The target is an acyltransferase from Bacteroidota, or possibly one domain of it. The binder's site spans its N-terminal helical region and nearby loops.

Target sequence: MSDWIQSKFRPKLLRLAGVKIGKSHIGQGVIFDSLYPEDIEIGNKTAITFRCVIITHFMEPLPNGERDYVRGKVKIGDYVFIGAHTLITKPVTIGDYSIVAAGSVVTKDIPPCEVWGGVPAKFIKKRELDMSCINN

The starting design, an 88-residue minibinder: DEQEEEDLKDIARDFSLVAKRMKKEKKAAGGEVELLDSEEQFEASFKAFLKLAKKEFSEDEIKFLKRVFKKLQALEKKTGSFSFLFSQ

The two are predicted to dock like this:
């Protein structure tokens, strides 16, 4: 039941809510922005694992005492793995085949085929891909 | 048990997002959203959702949705307020 919910049922609900999402896995407790879900795009064969939080809006205070409203897109590509308890708090693009280590805070774009992690998330290494695993 | 409860919370949050979108689309089409009490509003939202759900869900998945909806209604009766599920 839980695998079916995470891989089939929730993606369908989220798509009806306006999230642009392909055939991807949405782990338990994953929370999406409640104001602008339409600013979220998730590709195919991507896994967003337990208790990740994706925010696409915030109010930014300016040095002159004024407040600026910032809204932006979060785009997660194909074959991406987002480790558990990851927080995405800024408009970012996470490229295809990238891995975000568990417990990370993503504040910058992540190029394809890279492993990033930490608070804030930083480059760790380039991925070495095994195409035989992808074809199964 | 605890895994099922977490799944129900996830579904309730997602459904709340769908309900907000349906409300936006109804307003954009020139209709007014009727003010109902929380239970009547929840029922009306679910009926409208089922019509939309046929675009994405199979009949078996719709049967599952109906079971989940009954469980969410039972939870709402215990807490006395269903709106906390849609306020997120």
């Amino acid at each position: 039941m839980s695998d079916w919910i995470q891989s089939k049922f929730r993606p369908k609900l989220l798509r009806l809510a306006g999230v642009k999402i392909g055939k991807s896995h949405i782990g338990q407790g994953v929370i999406f922005d409640s104001l602008y879900p339409e600013d979220i795009e998730i590709g195919n064969k991507t896994a967003i694992t337990f208790r990740c939080v994706i925010i696409t809006h915030f109010m930014e205070p300016l040095p002159n005492g004024e407040r600026d409203y910032v809204r932006g897109k979060v785009k997660i590509g194909d074959y991406v793995f987002i480790g558990a308890h990851t927080l995405i708090t800024k408009p970012v693009t996470i490229g295809d085949y990238s891995i975000v280590a568990a417990g990370s805070v993503v504040t910058k774009d992540i190029p394809p085929c890279e492993v990033w992690g930490g608070v804030p998330a930083k480059f760790i290494k380039k991925r070495e891909l095994d195409m035989s695993c992808i074809n199964n | 048990d605890e895994q099922e409860e977490e799944d129900l919370k996830d579904i309730a949050r997602d459904f709340s997002l769908v309900a907000k979108r349906m409300k936006k689309e109804k307003k954009a089409a020139g209709g007014e959203v009727e003010l109902l009490d929380s239970e009547e509003q929840f029922e009306a939202s679910f009926k409208a959702f089922l019509k939309l759900a046929k675009k994405e869900f199979s009949e078996d998945e719709i049967k599952f949705l109906k079971r989940v909806f009954k469980k969410l209604q039972a939870l709402e009766k215990k807490t006395g307020s269903f709106s906390f599920l849609f306020s997120q």

All structures and binding outcomes here are computed predictions, not measurements. Each trial makes substitutions in the incumbent, the best binder so far, and these carry forward only when the result becomes the new incumbent.

## Trial 1

Q: Is predicted binding weaker or stronger with K23R+L52I+F64E?

A: Stronger, and this becomes the incumbent. In binder helix 3, F64 rests against target M1, W4 and F9, whereas glutamate keeps only F9. Binder positions 23 and 52 make little or no contact, while binder E56 gains packing against target R15. These changes do not clearly explain the improvement.

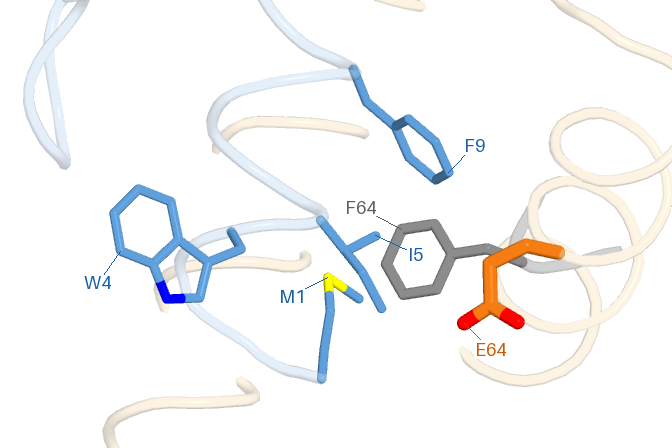
F64E beside target M1, W4, I5 and F9, with the old side chain gray, the new one orange and target residues blue. In every panel, a dashed line is a polar contact in that particular model; the discussion ignores those that don't recur across predictions.

## Trial 2

Q: In which direction does D7Q+D10W+K20N push predicted binding?

A: Sharply downward. In helix 1, binder D10 forms a salt bridge with target R10 and hydrogen bonds with target Q6 and the G29 backbone. Tryptophan replaces these with packing alone, and D7Q loses a hydrogen bond to target Q28. Dismantling this polar network is the likely cost.

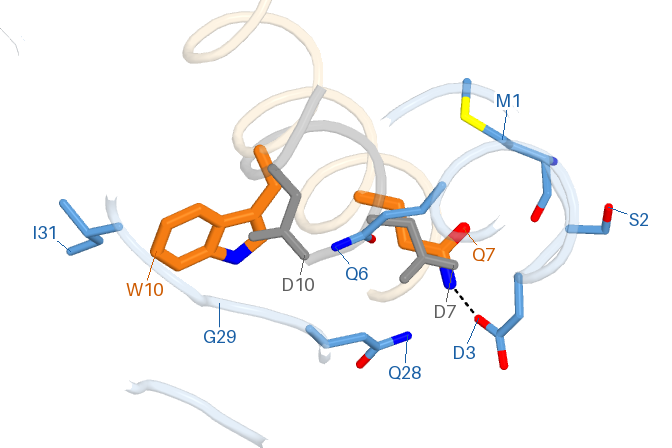
D10W and D7Q near target Q6, Q28, G29 and I31.

## Trial 3

Q: Does L35K+A44V+Q88N strengthen the binder's modelled hold on the target?

A: No, predicted binding stays roughly where it was, and the incumbent stands. These loop and helix 2 positions have no lasting target contact before or after.

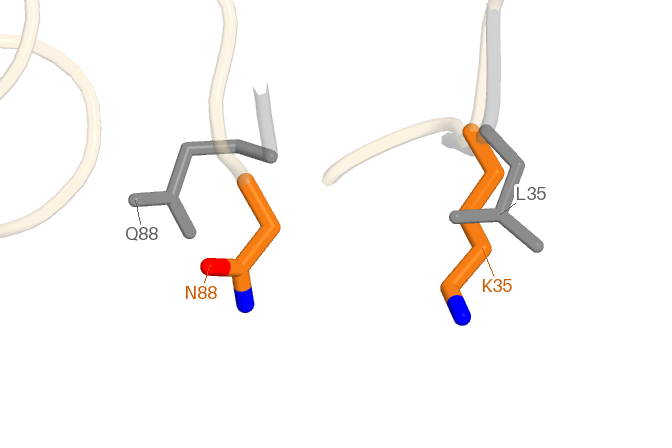
L35K and Q88N, with no target residue close enough to show.

## Trial 4

Q: Weaker or stronger: the modelled binder with I11V+F49R+L65G?

A: Much weaker. F49R puts a charge in helix 2 beside target L16 and loses target L13. I11V trades target L13 for F9, which L65G nearly releases. Together they probably leave this hydrophobic patch poorly covered.

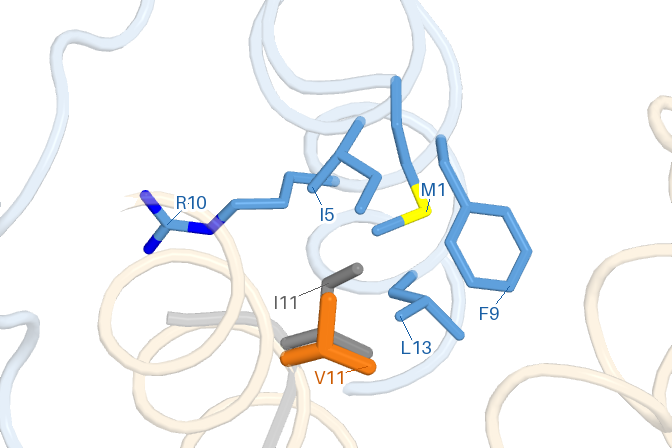
I11V near target I5, F9 and L13.

## Trial 5

Q: Which way does K9M+K27R+K70A move predicted binding?

A: Upward, making this the new incumbent. None of these positions in helices 1 and 3 steadily touches the target, before or after. Binder Q3 gains a hydrogen bond to target Q28, but any benefit appears indirect and cannot be assigned to one substitution.

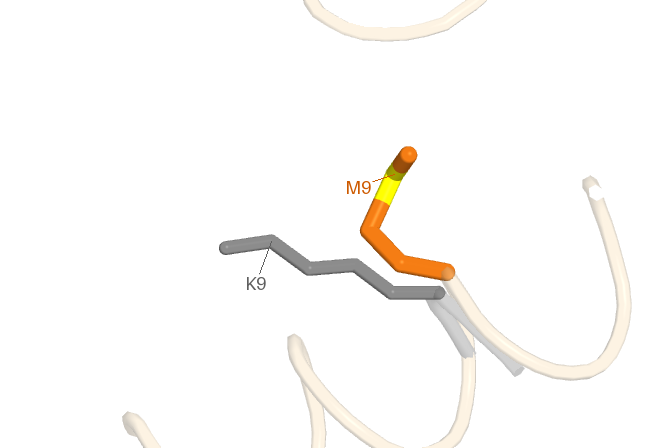
K9M, with no target residue near enough to draw.

## Trial 6

Q: Is computed binding weaker or stronger with E6D+F57M+E64D?

A: Weaker. Binder loop residue F57 spans target F9, K12, L13 and L16, but methionine misses L16. E6D withdraws from target Q28, while E64D adds contact with target W4. The lost packing may outweigh that addition.

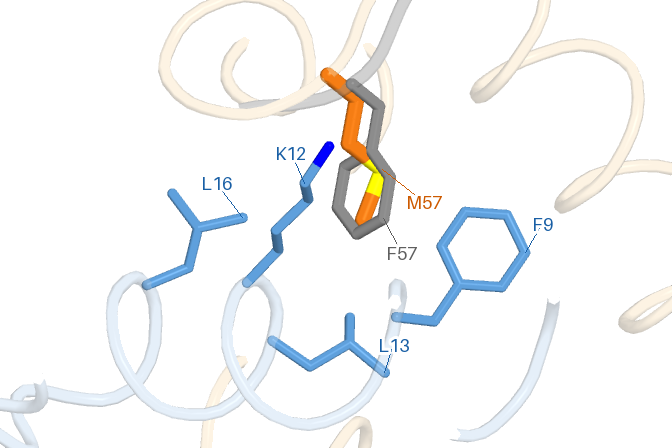
F57M against target F9, K12, L13 and L16.

## Trial 7

Q: In which direction does E6A+R21T+L65F push modelled binding?

A: Downward. In helix 1, binder R21 hydrogen-bonds to the target's L16 backbone and reaches G18. The shorter threonine bonds to target A17 instead and loses G18. E6A keeps its contact and L65F adds target L13, so the contacts offer only a partial explanation.

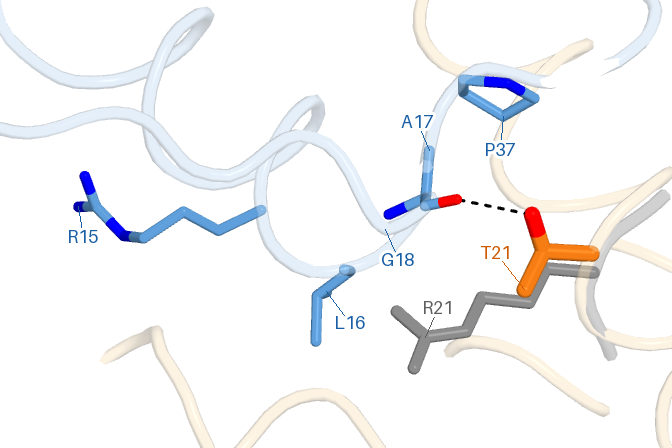
R21T near target L16, A17 and G18.

## Trial 8

Q: Does I11V+R13K+L65F tighten the predicted hold on the target?

A: No, it weakens. Binder I11 touches target I5 and L13, but the smaller valine reaches only I5. R13K gives up glancing contacts with target G29 and I31. L65F again adds target L13, apparently without compensating.

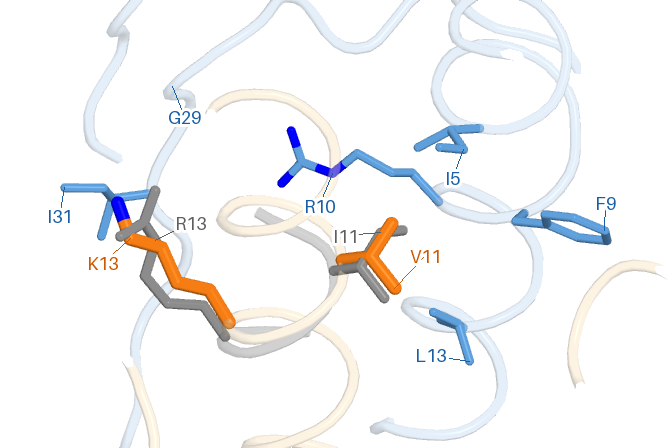
I11V and R13K near target I5, L13, G29 and I31.

## Trial 9

Q: Weaker or stronger: predicted binding with E4D+R21Y+E61M?

A: Far weaker. In helix 3, binder E61 forms salt bridges with target K8 and K12; methionine touches both but cannot pair with their charges. R21Y loses the hydrogen bond to target L16, while E4D remains peripheral. Both polar losses plausibly contribute.

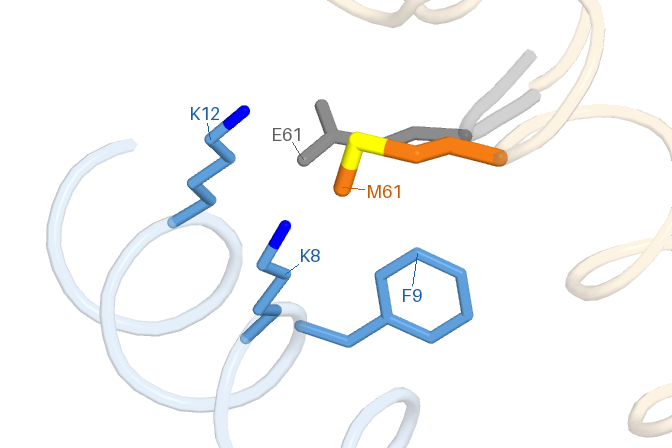
E61M beside target K8, F9 and K12.

## Trial 10

Q: Where does D10H+I11L+D14N send computed binding?

A: Steeply downward. Binder D10 and D14, one helical turn apart, both pair with target R10, and their replacements lose both salt bridges. I11L also loses target I5. Leaving that arginine without its acidic partners probably matters.

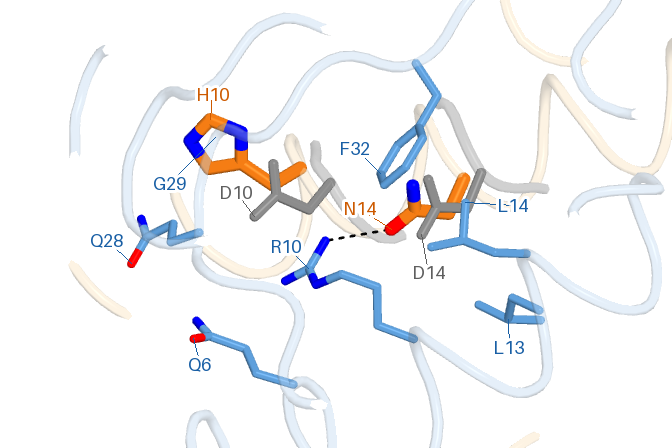
D10H and D14N near target R10, L13, Q28 and G29.

## Trial 11

Q: Does L17F+K55G+L65F strengthen modelled binding?

A: No, it gets much weaker. In helix 1, L17F shifts from target S34 to F32 and P37. L65F reaches target L13 as binder I11 loses it. K55G may loosen helix 2, since glycine is flexible and neighbouring binder E56 loses packing against target K12 and R15.

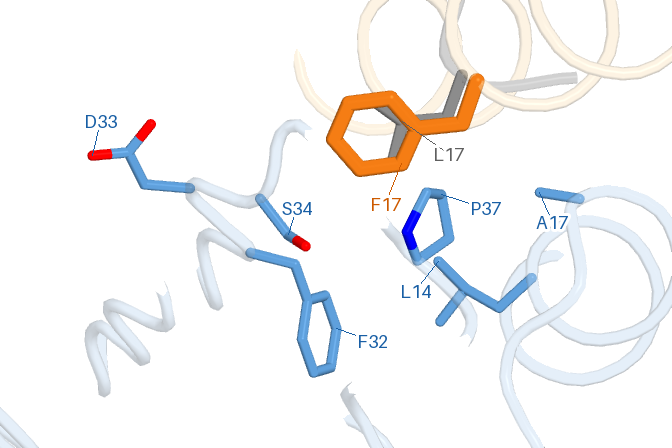
L17F near target F32, S34 and P37.

## Trial 12

Q: Is predicted binding weaker or stronger with D10W+I11W+D14W?

A: Far weaker. The three tryptophans on helix 1 reach additional target residues, including F9, A17 and F32, but both salt bridges to target R10 disappear. Broader packing seems a poor substitute for charge pairing here.

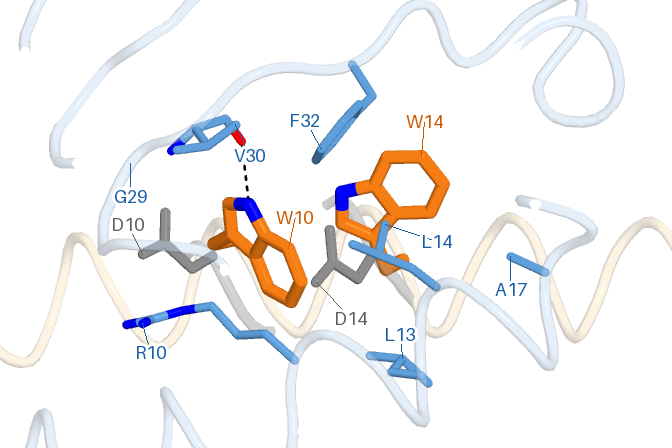
D10W and D14W near target R10, L14, A17 and F32.

## Trial 13

Q: In which direction does Q3W+E4I+L17V push predicted binding?

A: Downward. Early in helix 1, Q3W exchanges a hydrogen bond to target Q28 for packing against target W4, I5 and F9. L17V adds target A17 and P37, and E4I stays marginal. The lost bond may matter, but the contacts leave the cause unclear.

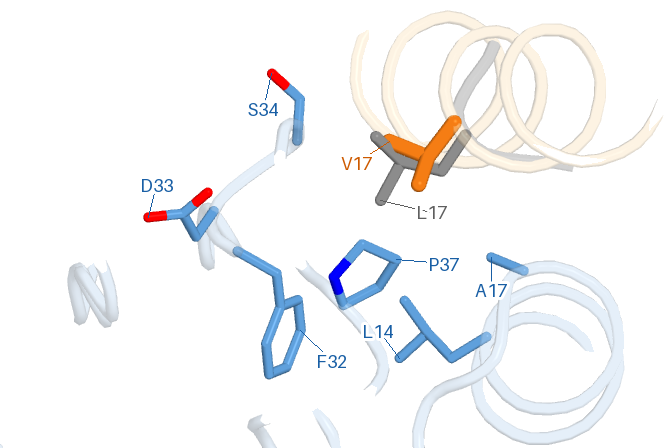
L17V near target A17, S34 and P37.

## Trial 14

Q: Does D7Y+D14S+E56G improve the binder's computed grip?

A: No, it weakens. D7Y loses hydrogen bonds to target Q6 and Q28, and D14S loses its salt bridge to target R10. In helix 2, E56G keeps the backbone hydrogen bond to target K12 but loses the bridge to R15. Removing three acids likely suits this basic surface poorly.

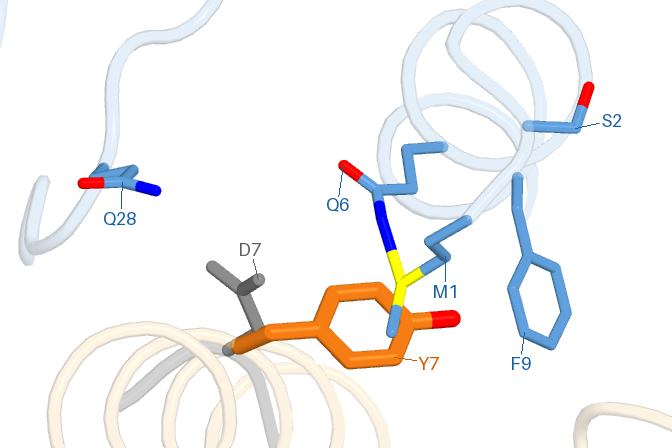
D7Y near target Q6 and Q28.

## Trial 15

Q: Weaker or stronger: modelled binding with D14E+E56N+E61D?

A: Weaker. D14E preserves the salt bridge to target R10, but E56N and E61D lose those to target R15, K8 and K12. Aspartate keeps the charge at binder position 61, suggesting that glutamate's extra reach matters too.

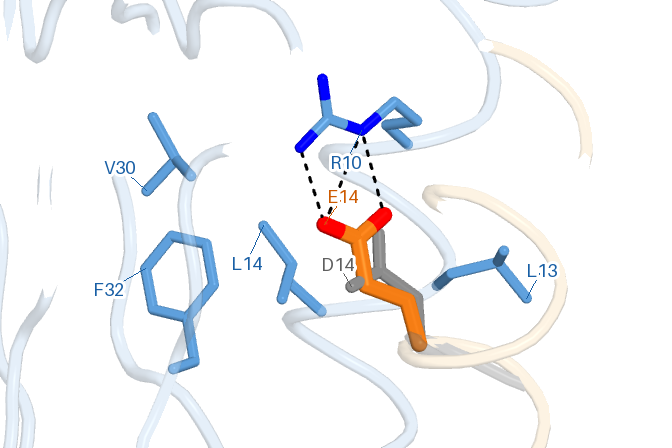
D14E beside target R10, L13 and L14.

## Trial 16

Q: Which way does I11E+R21H+E61P move predicted binding?

A: Far downward. I11E brings charge to a hydrophobic contact and loses target L13, while R21H drops the hydrogen bond to target L16. E61P removes the bridges to target K8 and K12, and proline may also distort helix 3.

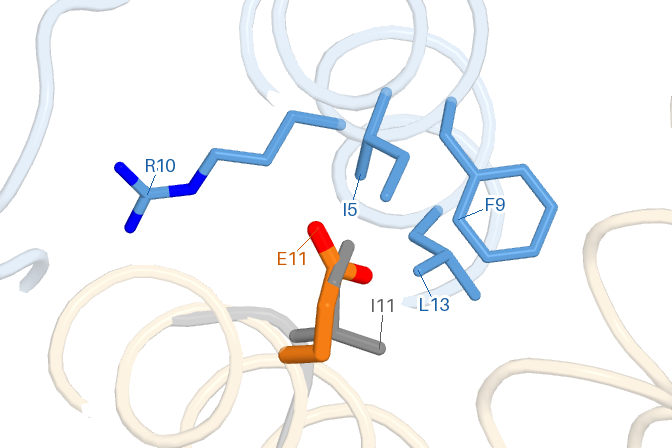
I11E near target I5, F9, R10 and L13.

## Trial 17

Q: Does E6K+E61P+L65Y strengthen the modelled hold on the target?

A: No, it becomes much weaker. Binder P61 makes no lasting contact, and binder E56 loses its backbone hydrogen bond to target K12. E6K still touches target Q28. L65Y adds target W4, apparently too little to offset the missing salt bridges.

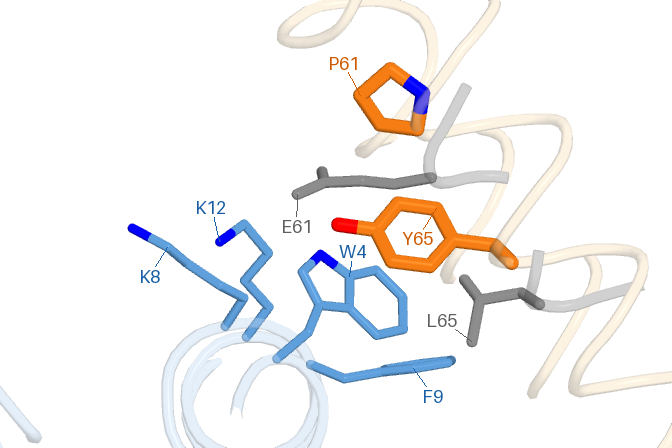
L65Y and E61P near target W4, K8, F9 and K12.

## Trial 18

Q: Is computed binding weaker or stronger with D10T+K20L+K24F?

A: Much weaker. D10T still touches target R10 but loses the salt bridge and both hydrogen bonds. Further along helix 1, K24F breaks a bridge to target E38, while K20L gains target L35. The polar losses probably dominate.

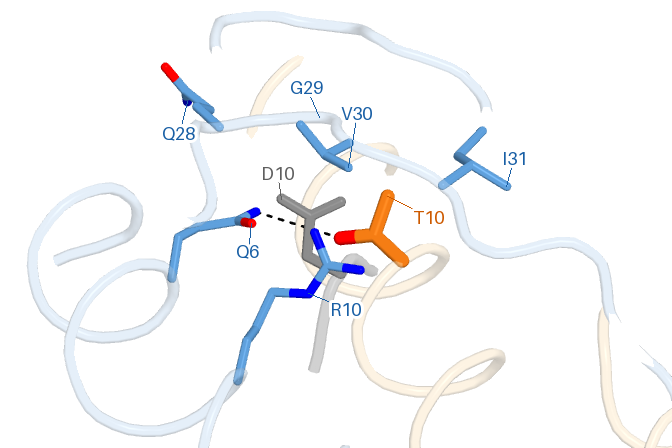
D10T near target Q6, R10 and G29.

## What the target wants

The best design comes from trial 5 and carries K23R+L52I+F64E together with K9M+K27R+K70A. It is predicted to bind far better than the starting design, with a confidently modelled interface.

Final sequence: DEQEEEDLMDIARDFSLVAKRMRKEKRAAGGEVELLDSEEQFEASFKAFLKIAKKEFSEDEIKELKRVFAKLQALEKKTGSFSFLFSQ

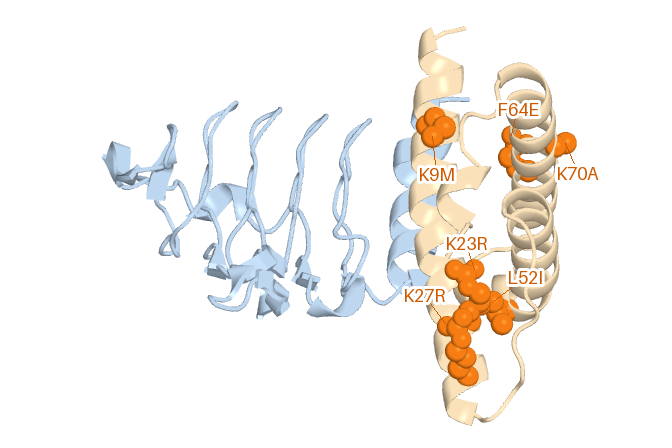
The final complex, with the target pale blue, the binder pale orange and side chains that differ from the start as orange spheres.

Because substitutions come in groups, individual roles are inferred. The predictions favor acids facing the target's basic residues: binder D10 and D14 at target R10, binder E56 at target R15, and binder E61 at target K8 and K12. They also favor keeping hydrophobic binder I11, V18, F49, F57 and L65 over the patch formed by target F9, L13 and L16. Around this core, binder Q3 and D7 hydrogen-bond to target Q28, binder R21 reaches the target's L16 backbone, and binder K24 pairs with target E38.

Both predicted gains leave these binder residues intact and alter peripheral or noncontacting positions. The predictions disfavor replacing the acids with neutral or bulky groups, especially at binder D10, shortening binder E61, shrinking or charging the hydrophobic core, and putting glycine or proline into the interface helices.